Researcher: How does a small protein grip an exposed strand edge, where backbone groups need hydrogen-bond partners and charged side chains alternate with greasy ones? That is the problem posed by this ABM domain-containing protein from Cladophialophora.

The target sequence is MSKALQIPHEGITFHVTYKIDPSNVDKFIEALRPAWEATCNMPECIYFDVFHFSSEPGTFRITEVWNRDMEWIEENHVAKDHYQRYRNAIGSIVLKREFEILDRLQKWSIVKKGYLEGSVKTKDEL

The starting minibinder, 66 residues long, is SLSGAQIYSVREDIPPAGSPATRYRVRATVRDEDGEIELDGMVPRVPMPHFADLVAELLAQRRRRQ

Structure prediction before any mutation:
Amino acid sequence: MSKALQIPHEGITFHVTYKIDPSNVDKFIEALRPAWEATCNMPECIYFDVFHFSSEPGTFRITEVWNRDMEWIEENHVAKDHYQRYRNAIGSIVLKREFEILDRLQKWSIVKKGYLEGSVKTKDEL
Amino acid sequence: SLSGAQIYSVREDIPPAGSPATRYRVRATVRDEDGEIELDGMVPRVPMPHFADLVAELLAQRRRRQ
Repeated sequence: MSKALQIPHEGITFHVTYKIDPSNVDKFIEALRPAWEATCNMPECIYFDVFHFSSEPGTFRITEVWNRDMEWIEENHVAKDHYQRYRNAIGSIVLKREFEILDRLQKWSIVKKGYLEGSVKTKDEL
Repeated sequence: SLSGAQIYSVREDIPPAGSPATRYRVRATVRDEDGEIELDGMVPRVPMPHFADLVAELLAQRRRRQ
């Protein structure tokens, strides 16, 4: 690894990309909601955002940053009922799933004041 | 979990509901102590499997090839 890349040694960053037939988008969003709510309540998940690909209707990307490693996430998140229910609910509608671990170049990150205020606010705003 | 292996990516091409396919294509990139390995194979269909299980199957298939 080049010394020019300042890569954190703690935590994990990943994308999960789902391709869903556009006719099932509402079903996907409703399945995601309780998983999102449970994840928002976990202090170990320090960033969670959901994107839709404008050029590929029905394709979504979820970006997550955790301050725990993958083994912890598997035991304390993926193995729990909130995630299992999500997995079961989308299992018949997902056409592609892509998981990618990324190295976050932390010094290049910026979040402006009001980033969350520019979207629809919720009562559980973090 | 995969002893000594780190998963960098997994990509699944999942047959639609009602498809008769019993296997589907999975590609993965993993790293072990000897370096980075790219895997590409057909795995038995299981609803939304854990990524570690997919990688374990692909590694087993690779070992069976020479």

Modeller: Every structure and binding change here is a computed prediction, not an observation. The binder's first strand pairs with target residues Leu95 to Ile101, while a loop and the start of a helix sit against target Arg87, Arg97 and Phe99. All substitutions are in the binder, and any residue numbered above 66 is the target's.

Researcher: Take Y8A/E12D/P16G. Tyr8 pairs its backbone with Ile101, Glu12 pairs and forms a salt bridge with Arg97, and Pro16 grazes Leu95. Does binding go up, down or stay flat?

Modeller: Sharply down, by prediction, with no reliable placement on the target. Alanine and aspartate favor strands less than the residues they replace, so the pairing may suffer, but no single substitution can be blamed.

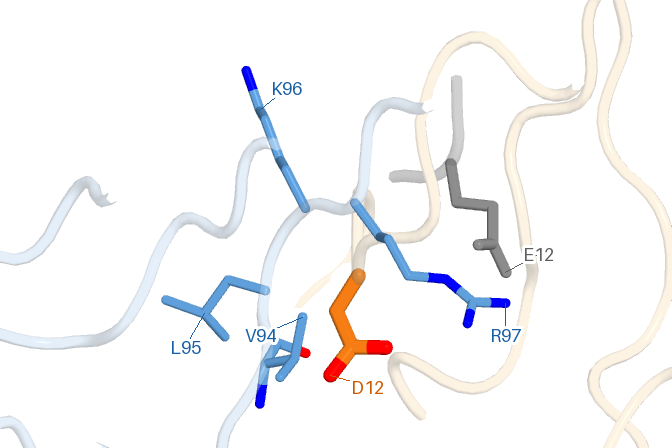
E12D laid onto the earlier design's pose near target Val94 to Arg97, with the old side chain gray, the new one orange and target residues blue. These views use one predicted model apiece and draw its polar contacts as dashes; only those that persist from model to model count as bonds in the text.

Researcher: In R11M/E12D, Glu12 changes along with Arg11, which rests against target Glu98. Will the target be bound less tightly?

Modeller: Yes, less tightly in the model. Met11 still meets Glu98, and Asp12 keeps the pairing and salt bridge. However, a positive charge beside an acidic residue is gone, and binder Arg27 now lies near target Lys96, so less favorable electrostatics may contribute.

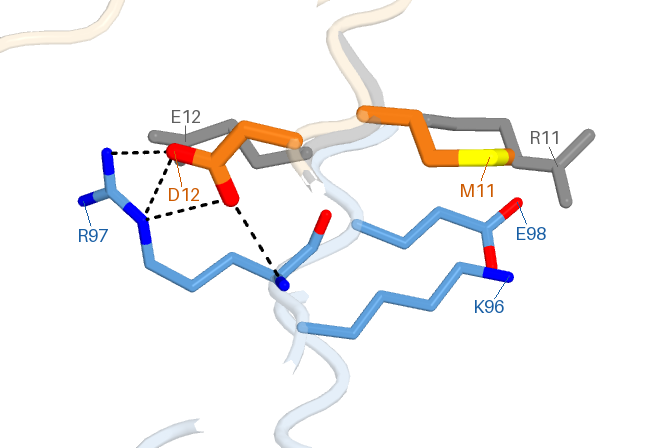
R11M/E12D beside target Lys96, Arg97 and Glu98.

Researcher: R11K alone changes that arginine beside Glu98. How does this candidate compare with the parent sequence?

Modeller: It is predicted to bind more tightly, and becomes the parent sequence. Lysine keeps the positive charge and rests on Glu98 too, so the contacts don't explain the gain.

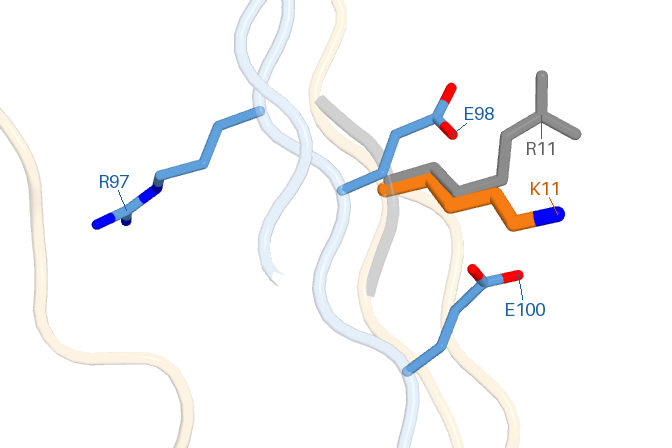
R11K with target Arg97, Glu98 and Glu100.

Researcher: E12L/P49S/H50F replaces Glu12, the partner of Arg97, and two loop residues: Pro49, whose backbone hydrogen-bonds to Arg97, and His50, which hydrogen-bonds to Arg87. Does it bind more tightly?

Modeller: No, far less tightly by prediction, and no convincing complex emerges. Leucine and phenylalanine side chains cannot hydrogen-bond to those arginines, and losing both polar partners together may be the cost.

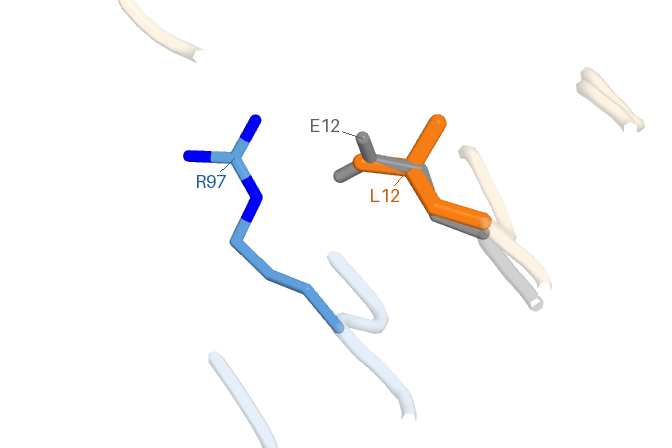
E12L laid onto the earlier design's pose beside target Arg97.

Researcher: What would you expect from Y24H/P49A/F51Y? Tyr24, in the second strand, has no lasting target contact, Pro49 bonds to Arg97, and Phe51 starts the helix against Arg97 and Phe99.

Modeller: I expect stronger binding, and all three substitutions carry forward. His24 stays out of contact, while Ala49 and Tyr51 preserve the old interactions. Lys11 now also reaches Glu100, and Met48 leaves Gly91. The interface may settle a little differently, but the credit cannot be divided.

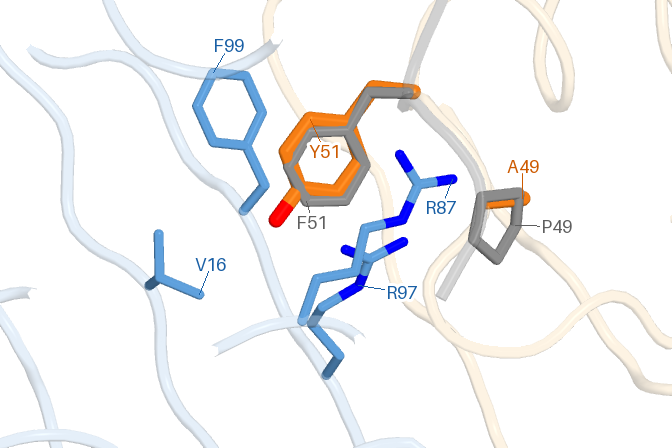
P49A and F51Y near target Arg87, Arg97 and Phe99.

Researcher: Y51P changes the ring lying on target Arg97 and Phe99. Up, down or flat?

Modeller: Down, in the prediction. Proline touches Phe99 but not Arg97. His50 picks up Met70 and Glu74, while Lys11 loses its contact and salt bridge with Glu100. An aromatic ring probably spans the arginine and phenylalanine in a way that proline cannot.

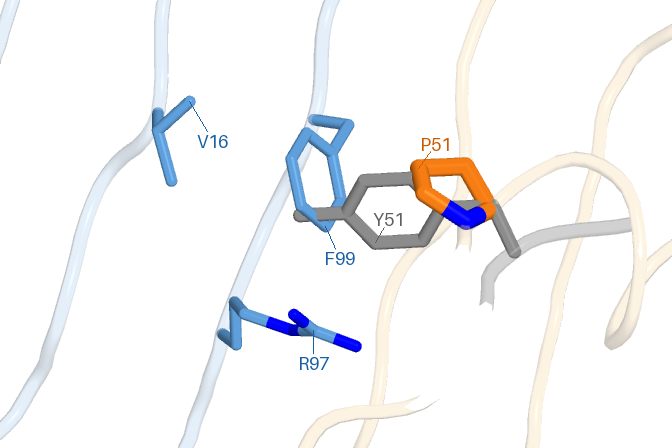
Y51P near target Arg97 and Phe99.

Researcher: K11V/A49I replaces the lysine lying across Glu98 and Glu100 and the alanine bonded to Arg97. Is the target held less tightly?

Modeller: Yes, the computed loss is large. Val11 touches Lys96 and Glu98 but cannot form a salt bridge. The Ile49 backbone bonds to Arg87 instead of Arg97, and Met48 loses Arg87 and Ile90. Both the missing charge and a loop displaced by the branched side chain could matter.

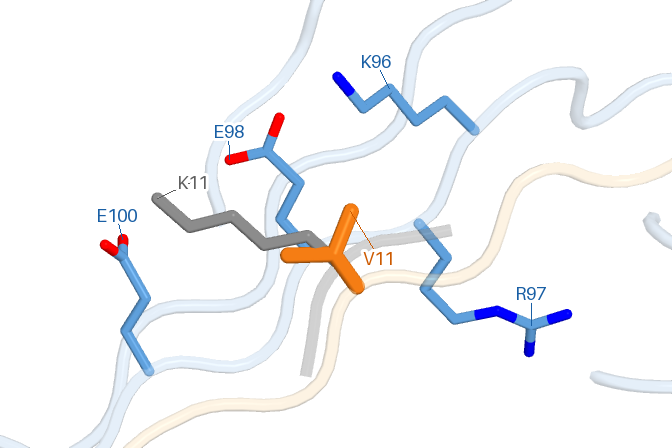
K11V beside target Lys96, Glu98 and Glu100.

Researcher: In S9V/Y51M, the serine rests on Glu100 and the tyrosine on Arg97 and Phe99. How does it compare with the parent sequence?

Modeller: Its predicted binding is much weaker. Val9 only brushes Phe99, Met51 lies against Met70, Phe99 and Ile101, and the Lys11 salt bridge disappears. The new greasy contacts apparently do not make up for those lost at Arg97 and Glu100.

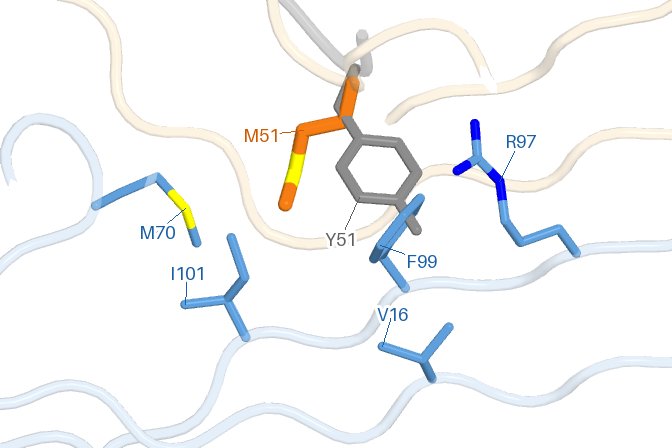
Y51M among target Met70, Arg97, Phe99 and Ile101.

Researcher: Consider V10M/E12Q/M48E. Val10 pairs with Phe99, Glu12 with Arg97, and Met48 lies against Arg87, Ile90 and Arg97, its backbone bonded to Arg87. Is binding tighter?

Modeller: No, it is modelled as far weaker. Met10 keeps the pairing and adds packing on Phe99, but Gln12 retains only backbone pairing, and Glu48 scarcely meets the target. Ala49 switches to Arg87, and Lys11 loses Glu100. A carboxylate probably suits methionine's partly greasy niche poorly, despite the nearby arginines.

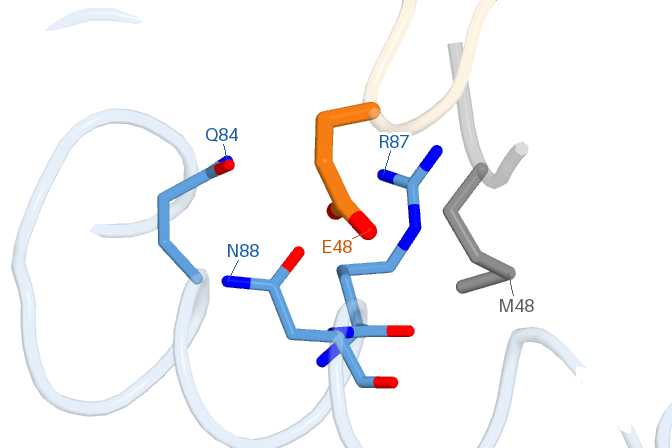
M48E near target Gln84, Arg87 and Asn88, with the old binder laid onto the new pose.

Researcher: And what should E12Q/M48S do, changing the same salt-bridging glutamate and well-packed methionine?

Modeller: Weaken binding, the model suggests. Gln12 again keeps only backbone pairing, Ser48 just skims Gln84 and Arg87, and Ala49 lets go of Arg97. Serine seems too short to seat the loop, though the glutamine's share is unresolved.

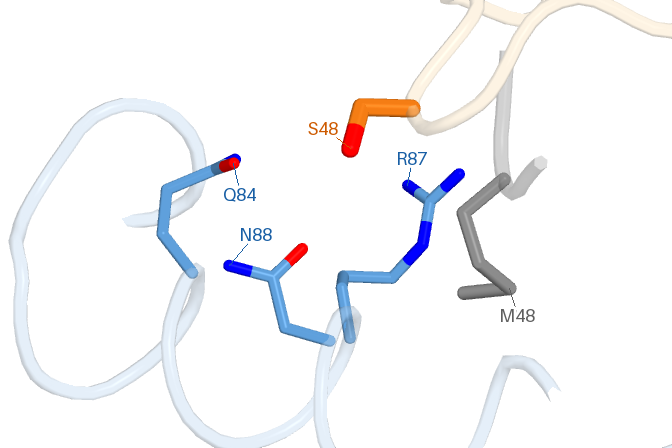
M48S near target Gln84, Arg87 and Asn88, with the old binder laid onto the new pose.

Researcher: Y8K/P16A/A49G alters the tyrosine paired with Ile101, the proline grazing Leu95 and the alanine bonded to Arg97. Up, down or flat?

Modeller: Predicted to go steeply down. Lys8 keeps the pairing, but Ala16 has no lasting contact, Gly49 loses its hydrogen bond, and Tyr51 slips off Arg97. Glycine may leave the loop too mobile, although any of the three could contribute.

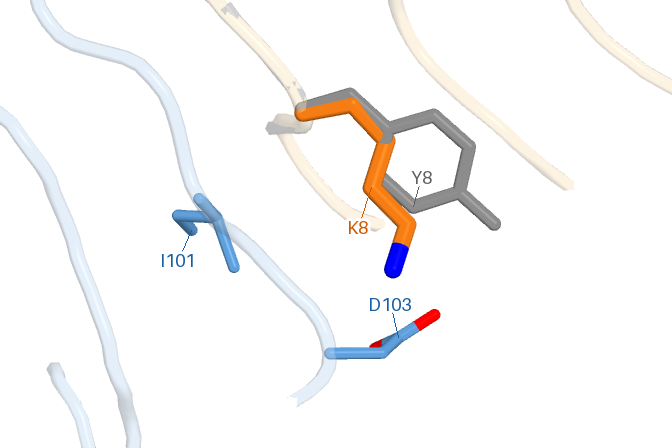
Y8K near target Ile101 and Asp103.

Researcher: Y8V/K11R/M48E changes Tyr8 opposite Ile101, Lys11 at Glu98 and Glu100, and Met48 against Arg87, Ile90 and Arg97. Will the grip loosen?

Modeller: Yes, by prediction. Val8 still pairs, and Arg11 forms its salt bridge with Glu98 instead. Glu48 hardly reaches Gln84, and Ala49 trades Arg97 for Arg87. The loop again seems to shift without its methionine.

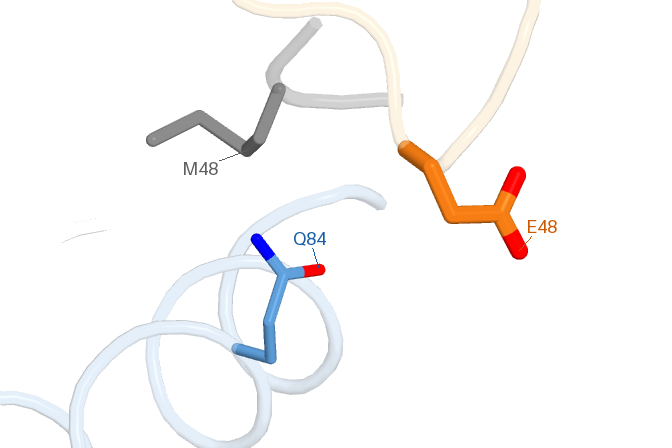
M48E near target Gln84, with the old binder laid onto the new pose.

Researcher: In Y8L/R31P, Tyr8 pairs with Ile101, while Arg31 in the second strand makes no regular target contact. How does this candidate compare with the parent sequence?

Modeller: Its computed binding is far weaker, without a dependable docked structure. Proline lacks a backbone NH and could disrupt the binder's own sheet, but the leucine cannot be cleared.

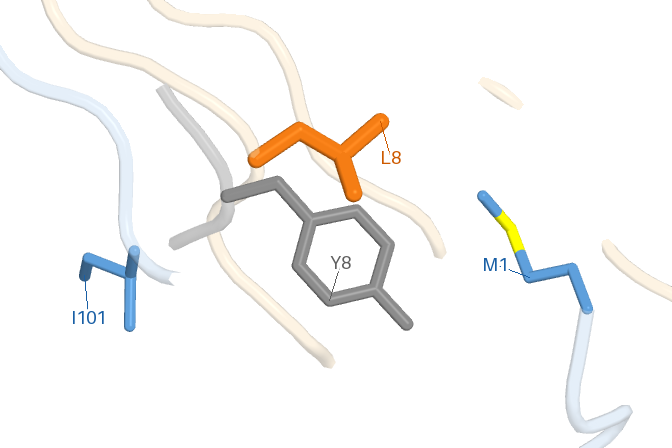
Y8L near target Met1 and Ile101.

Researcher: T22D changes a loop threonine with no persistent target contact. Does it bind more tightly?

Modeller: No, about as tightly in the model, so the parent sequence stays. Asp22 also makes no lasting contact, and its charge is probably too distant to matter.

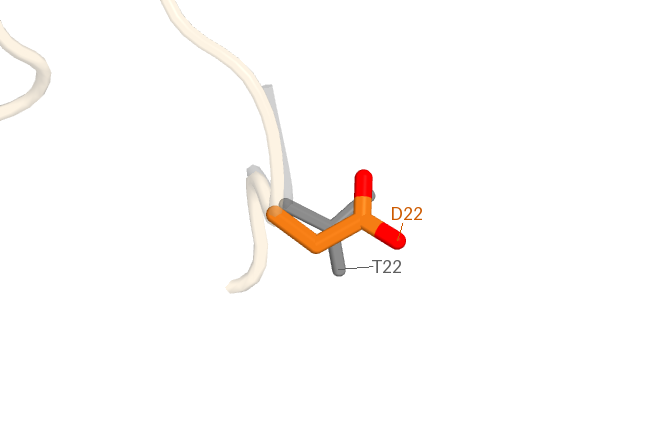
T22D, with no target residue close enough to be drawn.

Researcher: What do you expect from K11R/A49P, which restores the starting residues where lysine bridges to Glu100 and alanine bonds to Arg97?

Modeller: Weaker predicted binding. Both bonds survive, and Met48 even gains Gly91 and Val94, so the contacts offer little explanation. The result does agree with the earlier preference for lysine at position 11.

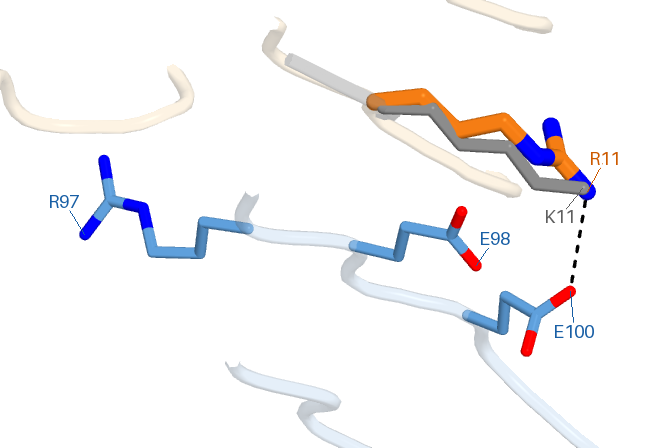
K11R with target Arg97, Glu98 and Glu100.

Researcher: E12Q/H50P replaces the glutamate salt-bridged to Arg97 and the histidine that touches and hydrogen-bonds to Arg87. Up, down or flat?

Modeller: Up, by prediction, and both substitutions are kept. Gln12 stays paired with and packed against Arg97, with a hydrogen bond replacing the salt bridge. Pro50 only grazes Arg87 but may steady the loop just before the helix. Neither is isolated, yet the pair shows that the salt bridge and the histidine's bond are dispensable here.

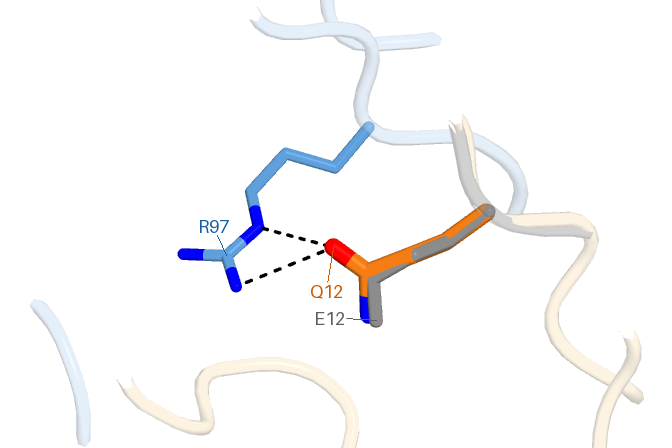
E12Q beside target Arg97.

Researcher: Which design comes out best overall?

Modeller: That one, carrying R11K/E12Q/Y24H/P49A/H50P/F51Y. It has a confidently modelled interface and is predicted to bind far more tightly than the start.

Its sequence is SLSGAQIYSVKQDIPPAGSPATRHRVRATVRDEDGEIELDGMVPRVPMAPYADLVAELLAQRRRRQ

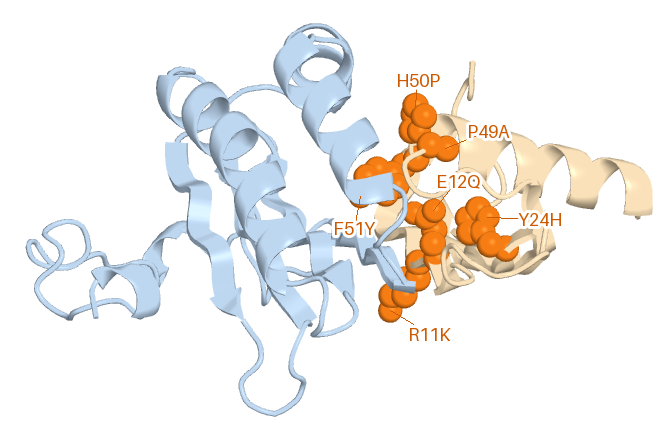
The final complex, with the target pale blue, the binder pale orange and side chains that differ from the start as orange spheres.

Researcher: So what does this target want from a binder?

Modeller: The predictions favor a strand that pairs binder positions 8, 10, 12 and 14 with target Ile101, Phe99, Arg97 and Leu95. Along it, they favor lysine at 11 beside Glu98 and Glu100, and a long polar side chain at 12 against Arg97, not necessarily charged. In the best design, Asp13 also forms a salt bridge with Lys96, and Ile14 covers Val94 and Leu95.

Beyond the strand, they favor methionine at 48, nestled against target Tyr18, Arg87, Ile90 and Arg97, alanine at 49 with its backbone bonded to Arg97, and an aromatic ring at 51 across Arg97 and Phe99. Proline suits position 50, at least alongside Gln12.

They disfavor proline at 51. They also argue against uncharged residues at 11, small or acidic ones at 48, glycine or isoleucine at 49, proline within the second strand and replacing Tyr8, though all of those appear only in combination with other substitutions.